Interviewer: What surface does this nanobody cover? The target is a DUF664 domain-containing protein from Halobacillus, and both chains are numbered sequentially.

Target: MALIFYEVESEKAFTSKIGELVWMMNHVRSVTVEEVRYLTVEALDQREDGGNSIGALLLHTAAIEYVHQVISFEHRDLNEKEAEQWGAALTLGEDAAEAIHSRPASFYIKQLEDVRSGTLERLKEKGDEWLFEQRTWPNGLVHNPYYLWFHVMEDEINHRGQIRALVRKSKSMN

Starting binder: QVQLVETGGGLVQPGGSLRLSCTASGFTFSVYPATWYRQAPGKQRELVAVISEGGGTTNYTDSVRGRFTISRDNTKNMVYLQMNSLKPEDTAVYYCNVGSPDSWGQGTQVTVSS

Here is the predicted structure of the unmutated complex.
Amino acid sequence: MALIFYEVESEKAFTSKIGELVWMMNHVRSVTVEEVRYLTVEALDQREDGGNSIGALLLHTAAIEYVHQVISFEHRDLNEKEAEQWGAALTLGEDAAEAIHSRPASFYIKQLEDVRSGTLERLKEKGDEWLFEQRTWPNGLVHNPYYLWFHVMEDEINHRGQIRALVRKSKSMN
Amino acid sequence: QVQLVETGGGLVQPGGSLRLSCTASGFTFSVYPATWYRQAPGKQRELVAVISEGGGTTNYTDSVRGRFTISRDNTKNMVYLQMNSLKPEDTAVYYCNVGSPDSWGQGTQVTVSS
């Protein structure tokens, strides 16, 4: 049985607050991955009426993190190519149902890992003061990168609850 | 191209209700908080309501709190404003804004008059 650590600590490659944020993001991700690692393609594609599949929610999680790289590090929205690549996963619903299916768990986990790798590379270049840079959304509302990266975690935790419900339903049907 | 289209305005008696809708396109809708603003003749545009990216947190200007409800549907790129117990002072053009730096739609006219 592997050791599991429940003490939040700053990950070593990062400054103090960023390192604690990274620890929490990685912990949340490890729980997500364990929920889905052994699911079949059928289970990953299963939807409740009008709902999203586990596969769509996993790719959504990757897409949300990717967009926040673009917003927080590059100070822009997605360009046309990026919107084409991630749009269905971001919107969810019928577009996701048409575009996101018939893939093994390893596909979704790879997408999550690849996006996270980019996140971590960029965060290593930042100091804690970056988390508190005051920014204004186009609609005039004020925020900072700390809020943005907390929200990425928040979104993943929320969708993990939806994933767990679908996993339970999948098991009851077998 | 960023586009914002407001609908649902109209003429209504005091105490009445209207539901405004806003369709947004051309940007990543779900990662921005959404807002409703209004502008009465001769006045500056004022914030009416705000809703967080996922819809979990809302806030309102004092004059509408308890009467108006903002909501959103990220799968349809839509923002809504349910307006109840309307008063003559709610008469204005209503605008939504979600992530658009310098784009405003035409707005939708709400007129509360007996």

Designer: It covers a helical face, including the target's V67, H68 and I71, the loop bearing D77, and a strand-and-loop stretch from W137 to L141. Every structure and outcome here is computed, not measured.

Interviewer: The first step is E53R. The binder's E53, in CDR2, hydrogen-bonds to the target's Y147 and rests against H151. Is my colleague right that this variant binds more poorly?

Designer: Yes, far more poorly by prediction, with no reliable pose. Arginine is longer, reverses the charge and probably cannot replace glutamate as a hydrogen-bond acceptor. The start remains the reference, our best design so far.

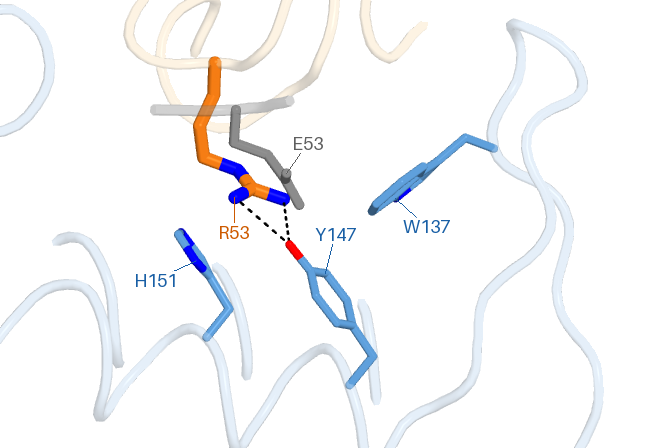
E53R near the target's W137, Y147 and H151, with the old side chain gray, the new one orange and target residues blue. The close-ups each come from a single predicted structure, whose polar contacts are dashed; the text goes by what most predictions agree on, which may be fewer bonds.

Interviewer: T35, in CDR1, lies against the target's N139 and L141. What does T35M do to the complex?

Designer: It greatly weakens predicted binding, and placement becomes uncertain. Methionine may be too long for the space.

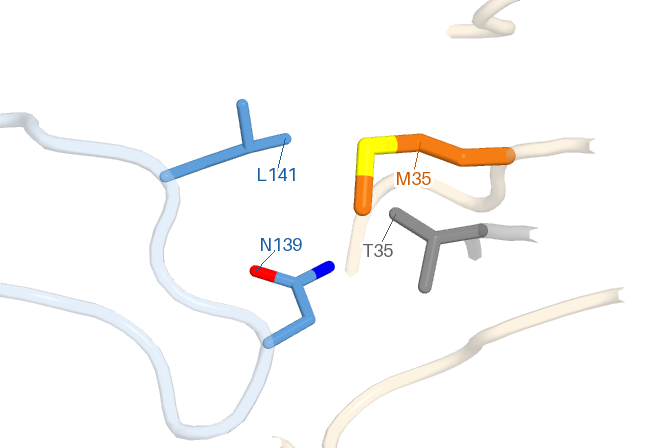
T35M with the target's N139 and L141.

Interviewer: CDR1's Y32 touches the target's I71, D77 and W137. Would Y32G disrupt binding?

Designer: Yes, severely in the prediction, which finds no dependable pose. Glycine presumably leaves a gap where the ring bridged those residues.

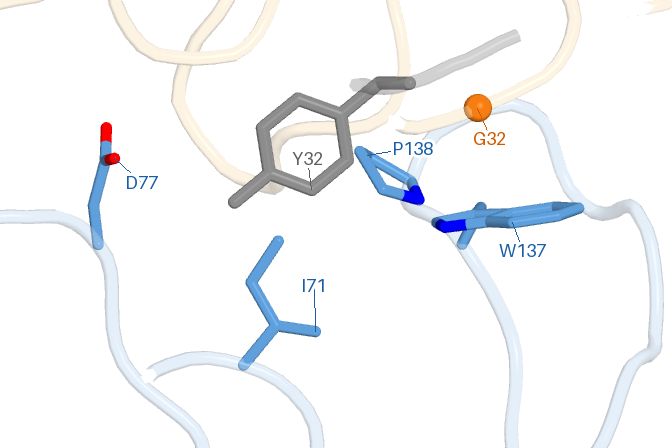
Y32G with the target's I71, D77, W137 and P138.

Interviewer: Its neighbour P33 sits on the target's W137 and L141, with a backbone hydrogen bond to N139. Is P33W better or worse?

Designer: Worse; predicted binding drops. Tryptophan keeps those contacts and adds a hydrogen bond to the target's Y147, so contacts don't explain it. Proline's rigidity may matter.

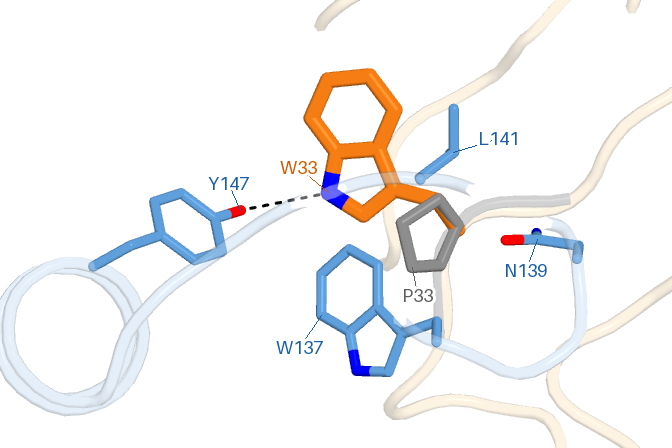
P33W with the target's W137, N139, L141 and Y147.

Interviewer: A34, also in CDR1, makes no lasting target contact. Does A34F impair binding?

Designer: Yes, predicted binding suffers and the pose is uncertain. A large ring might disturb the binder's own packing.

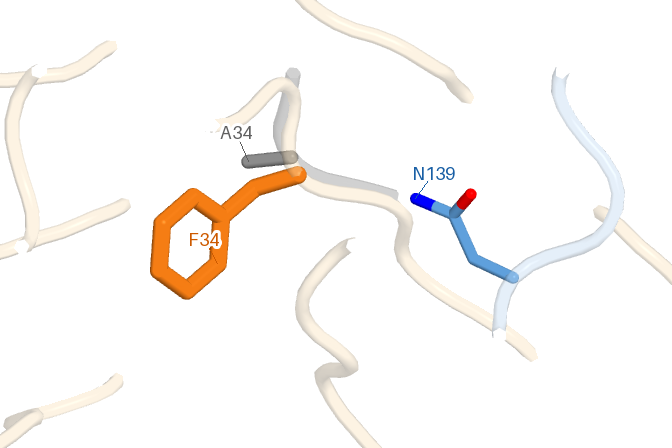
A34F with the target's N139.

Interviewer: In CDR3, G99 and P101 only graze the target's P138. What would you anticipate from G99E with P101F?

Designer: A steep predicted decline, without a trustworthy pose. Crowding is plausible, but either change could be responsible. The start is still the reference.

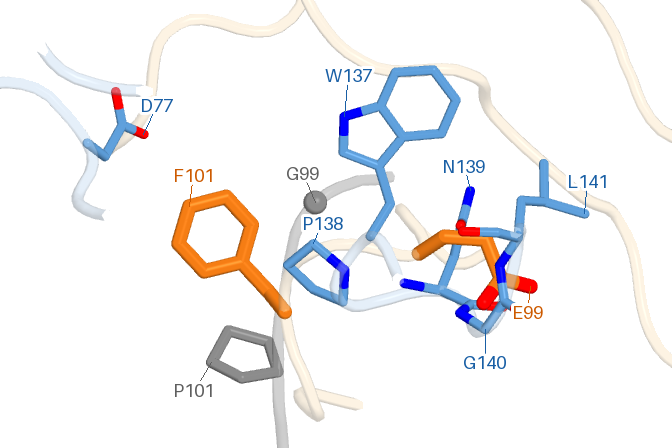
G99E and P101F laid onto the earlier design's pose, with the target's D77 and W137 through L141.

Interviewer: CDR1's S30 brushes the target's I64 and L90. My colleague suspects S30V binds more poorly. Does it?

Designer: No, it is predicted to bind more strongly and becomes the reference. Valine settles against L90, and a nonpolar group probably suits that leucine better than a hydroxyl. The gain comes although the binder's Y32 loses packing with I71 and D77.

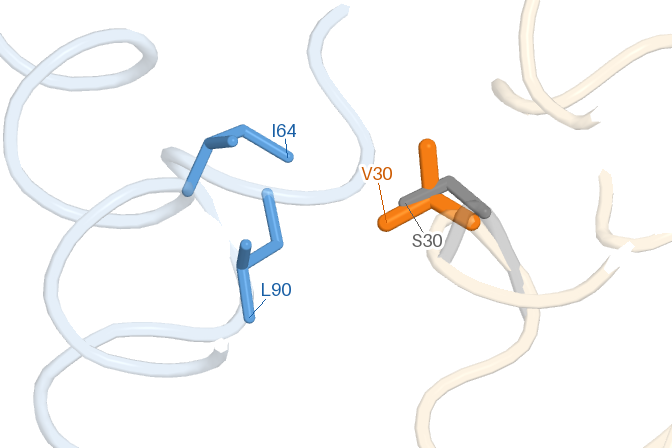
S30V with the target's I64 and L90.

Interviewer: F27, in CDR1, hardly reaches the target's D77. What does F27K do?

Designer: Nothing notable to predicted binding, so the reference stands. Lysine lies against the target's A83 and G87 and forms a salt bridge with D95. Other contacts shift, and the binder's T28 loses its backbone hydrogen bond to D77, so gains and losses may cancel.

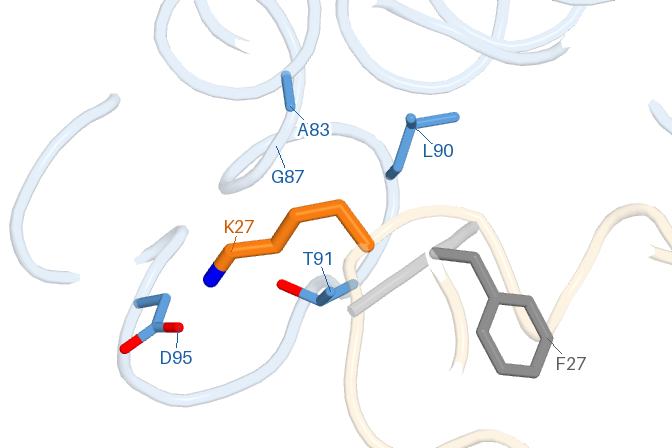
F27K with the target's A83, G87, L90, T91 and D95, the old binder laid onto the new pose.

Interviewer: Now pair F27K with N97I in CDR3, where asparagine rests on the target's N139. Would that disrupt binding?

Designer: No, it enhances predicted binding, and both changes enter the reference. K27 touches the target's G87, and I97 still meets N139. Since F27K alone was neutral, isoleucine probably helps, alone or with the lysine, perhaps by packing more snugly.

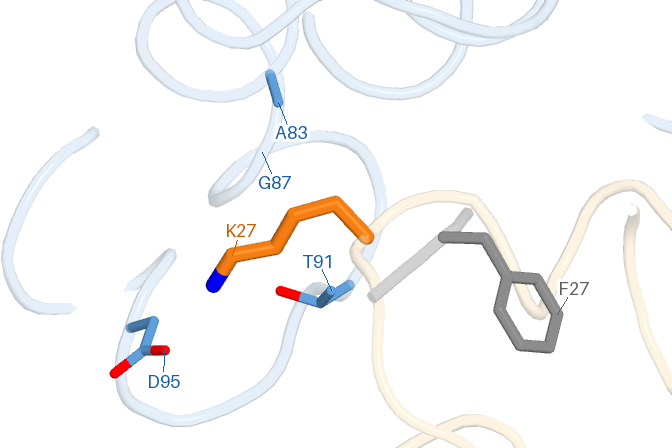
F27K with the target's A83, G87, T91 and D95, the old binder laid onto the new pose.

Interviewer: The binder's P101 just skims the target's P138. Should I expect better or worse from P101A?

Designer: Better; predicted binding improves, and we keep it. Alanine makes equally little contact, so the interface offers no explanation. Removing proline may let CDR3 relax.

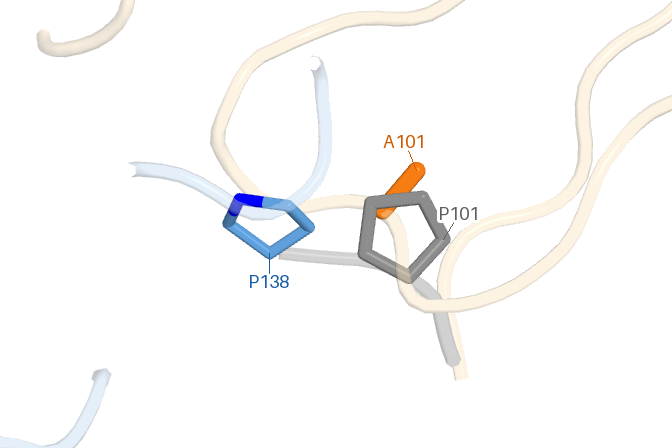
P101A with the target's P138.

Interviewer: The binder's V30 leans on the target's L90, and I97 on N139. Does V30K with I97N impair binding?

Designer: Yes, in the prediction, so neither stays. K30 touches the target's L90 and T91 and hydrogen-bonds to their backbone. N97 still meets N139, but the binder's T35 loses a hydrogen bond there. Both positions give up nonpolar side chains, and I can't separate the effects.

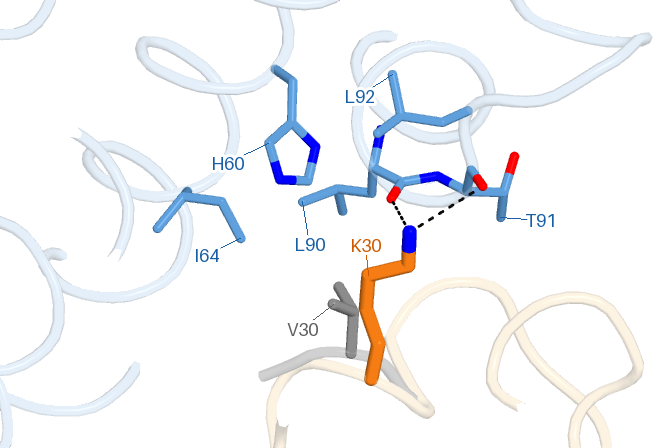
V30K with the target's H60, I64, L90, T91 and L92.

Interviewer: CDR1's V31 nestles against the target's V67 and H68. What would you anticipate from V31F?

Designer: A large predicted decline. The ring meets I64, V67 and L90 but leaves H68, while the binder's K27 loses the A83 contact and D95 salt bridge it has in the reference. The extra bulk probably displaces the loop.

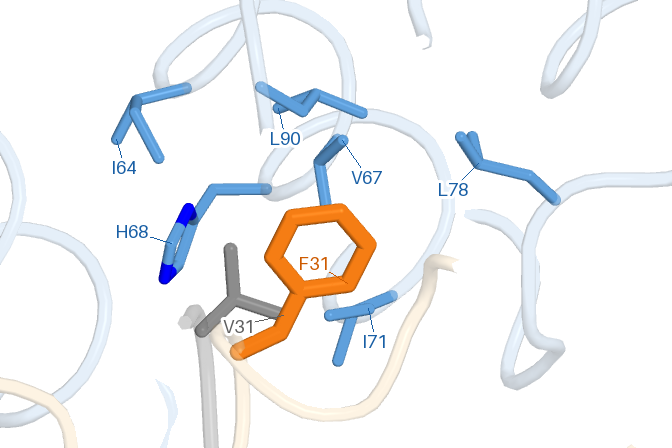
V31F with the target's I64, V67, H68, I71, L78 and L90.

Interviewer: The binder's Y32 now touches I71, D77 and W137 and hydrogen-bonds to D77, while G99 grazes the target's W137 through N139. Is my colleague right that Y32V with G99I binds more poorly?

Designer: Yes, predicted binding is far poorer, with no convincing pose. Valine lacks tyrosine's reach and hydroxyl, and isoleucine may crowd the target's loop. Either could be the cause.

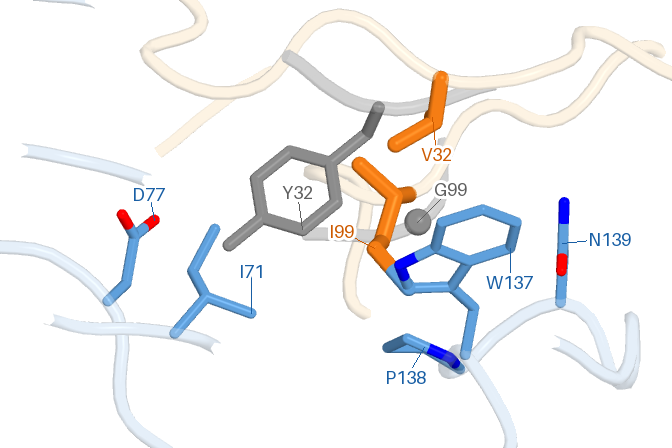
Y32V and G99I with the target's I71, D77, W137, P138 and N139.

Interviewer: The binder's A101 has only glancing contact with the target's P138. What does A101W do?

Designer: It weakens the modelled complex. Tryptophan hydrogen-bonds to the target's D77, but the binder's T35 loses its bond to N139. The bulk may shift the binder unfavorably.

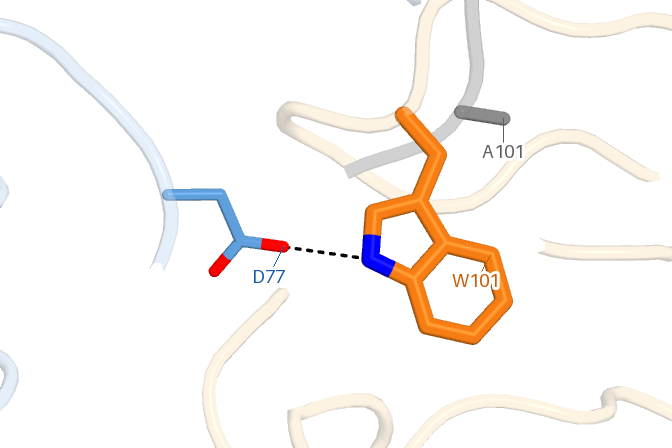
A101W with the target's D77.

Interviewer: From those same contacts at Y32 and A101, would Y32W with A101G disrupt binding?

Designer: Yes, predicted binding falls. W32 keeps the target's I71 and W137 but loses D77, and G101 still only skims P138. The binder's S100 gains a hydrogen bond to D77, while T35 loses its bond to N139. The missing hydroxyl or a looser CDR3 could be responsible.

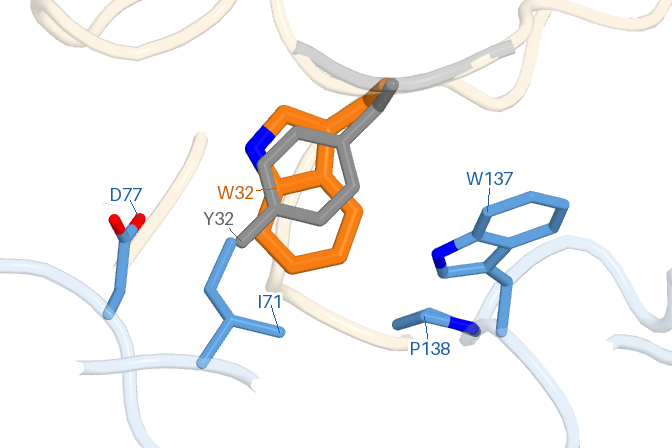
Y32W with the target's I71, D77, W137 and P138.

Interviewer: What about Y32N with I97F, replacing the ring that spans I71, D77 and W137 and the isoleucine against N139? Better or worse?

Designer: Far worse by prediction, with no settled pose. The loss fits the other replacements of Y32, though phenylalanine might also be too large.

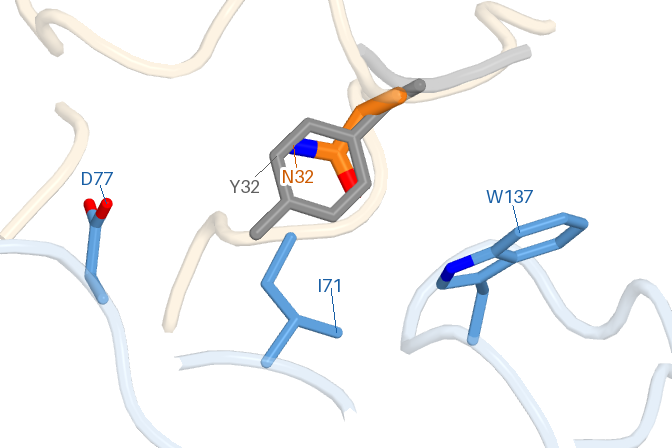
Y32N with the target's I71, D77 and W137.

Interviewer: Does I97P alone, at that contact with the target's N139, impair binding?

Designer: No, predicted binding is left about the same, and the reference keeps isoleucine. Proline still rests on N139 and adds a backbone hydrogen bond to it. A modest nonpolar side chain may be enough here.

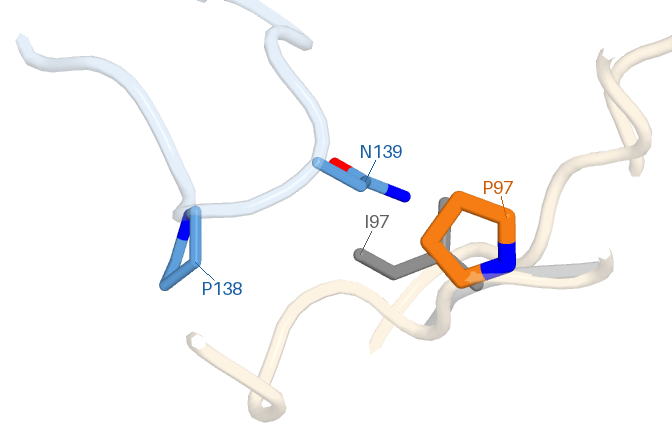
I97P with the target's P138 and N139.

Interviewer: Which design is best overall?

Designer: The one carrying F27K, S30V, N97I and P101A. It is predicted to bind far better than the start, with a confidently modelled interface.

Final binder: QVQLVETGGGLVQPGGSLRLSCTASGKTFVVYPATWYRQAPGKQRELVAVISEGGGTTNYTDSVRGRFTISRDNTKNMVYLQMNSLKPEDTAVYYCIVGSADSWGQGTQVTVSS

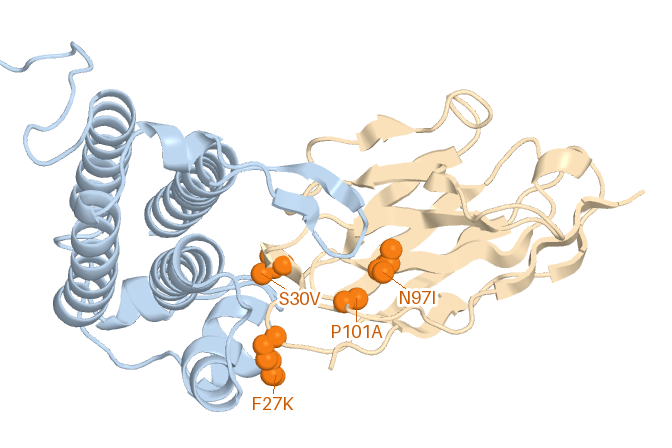
The whole final complex, with the target pale blue, the binder pale orange and side chains that differ from the start as orange spheres.

Interviewer: So what does this target want from a binder?

Designer: The predictions favor an interface carried mainly by CDR1. They favor compact nonpolar side chains at binder positions 30 and 31, against the target's L90, V67 and H68, and tyrosine at 32 to span I71, D77 and W137. The target's N139 and L141 suit the binder's P33 and short T35, supported by Y37 and V50, which were never varied. Position 53 favors glutamate over arginine beside the target's Y147 and H151.

In CDR3, isoleucine or proline suits 97, and alanine suits 101. Lysine at 27 can reach the target's D95 but shows no predicted gain alone. Avoid bulk at 31, 33, 34, 35 and 101, and be wary of replacing G99, although it was only changed in pairs. An added hydrogen bond is not enough reason to keep a change, since several variants gain one and are still predicted to bind worse.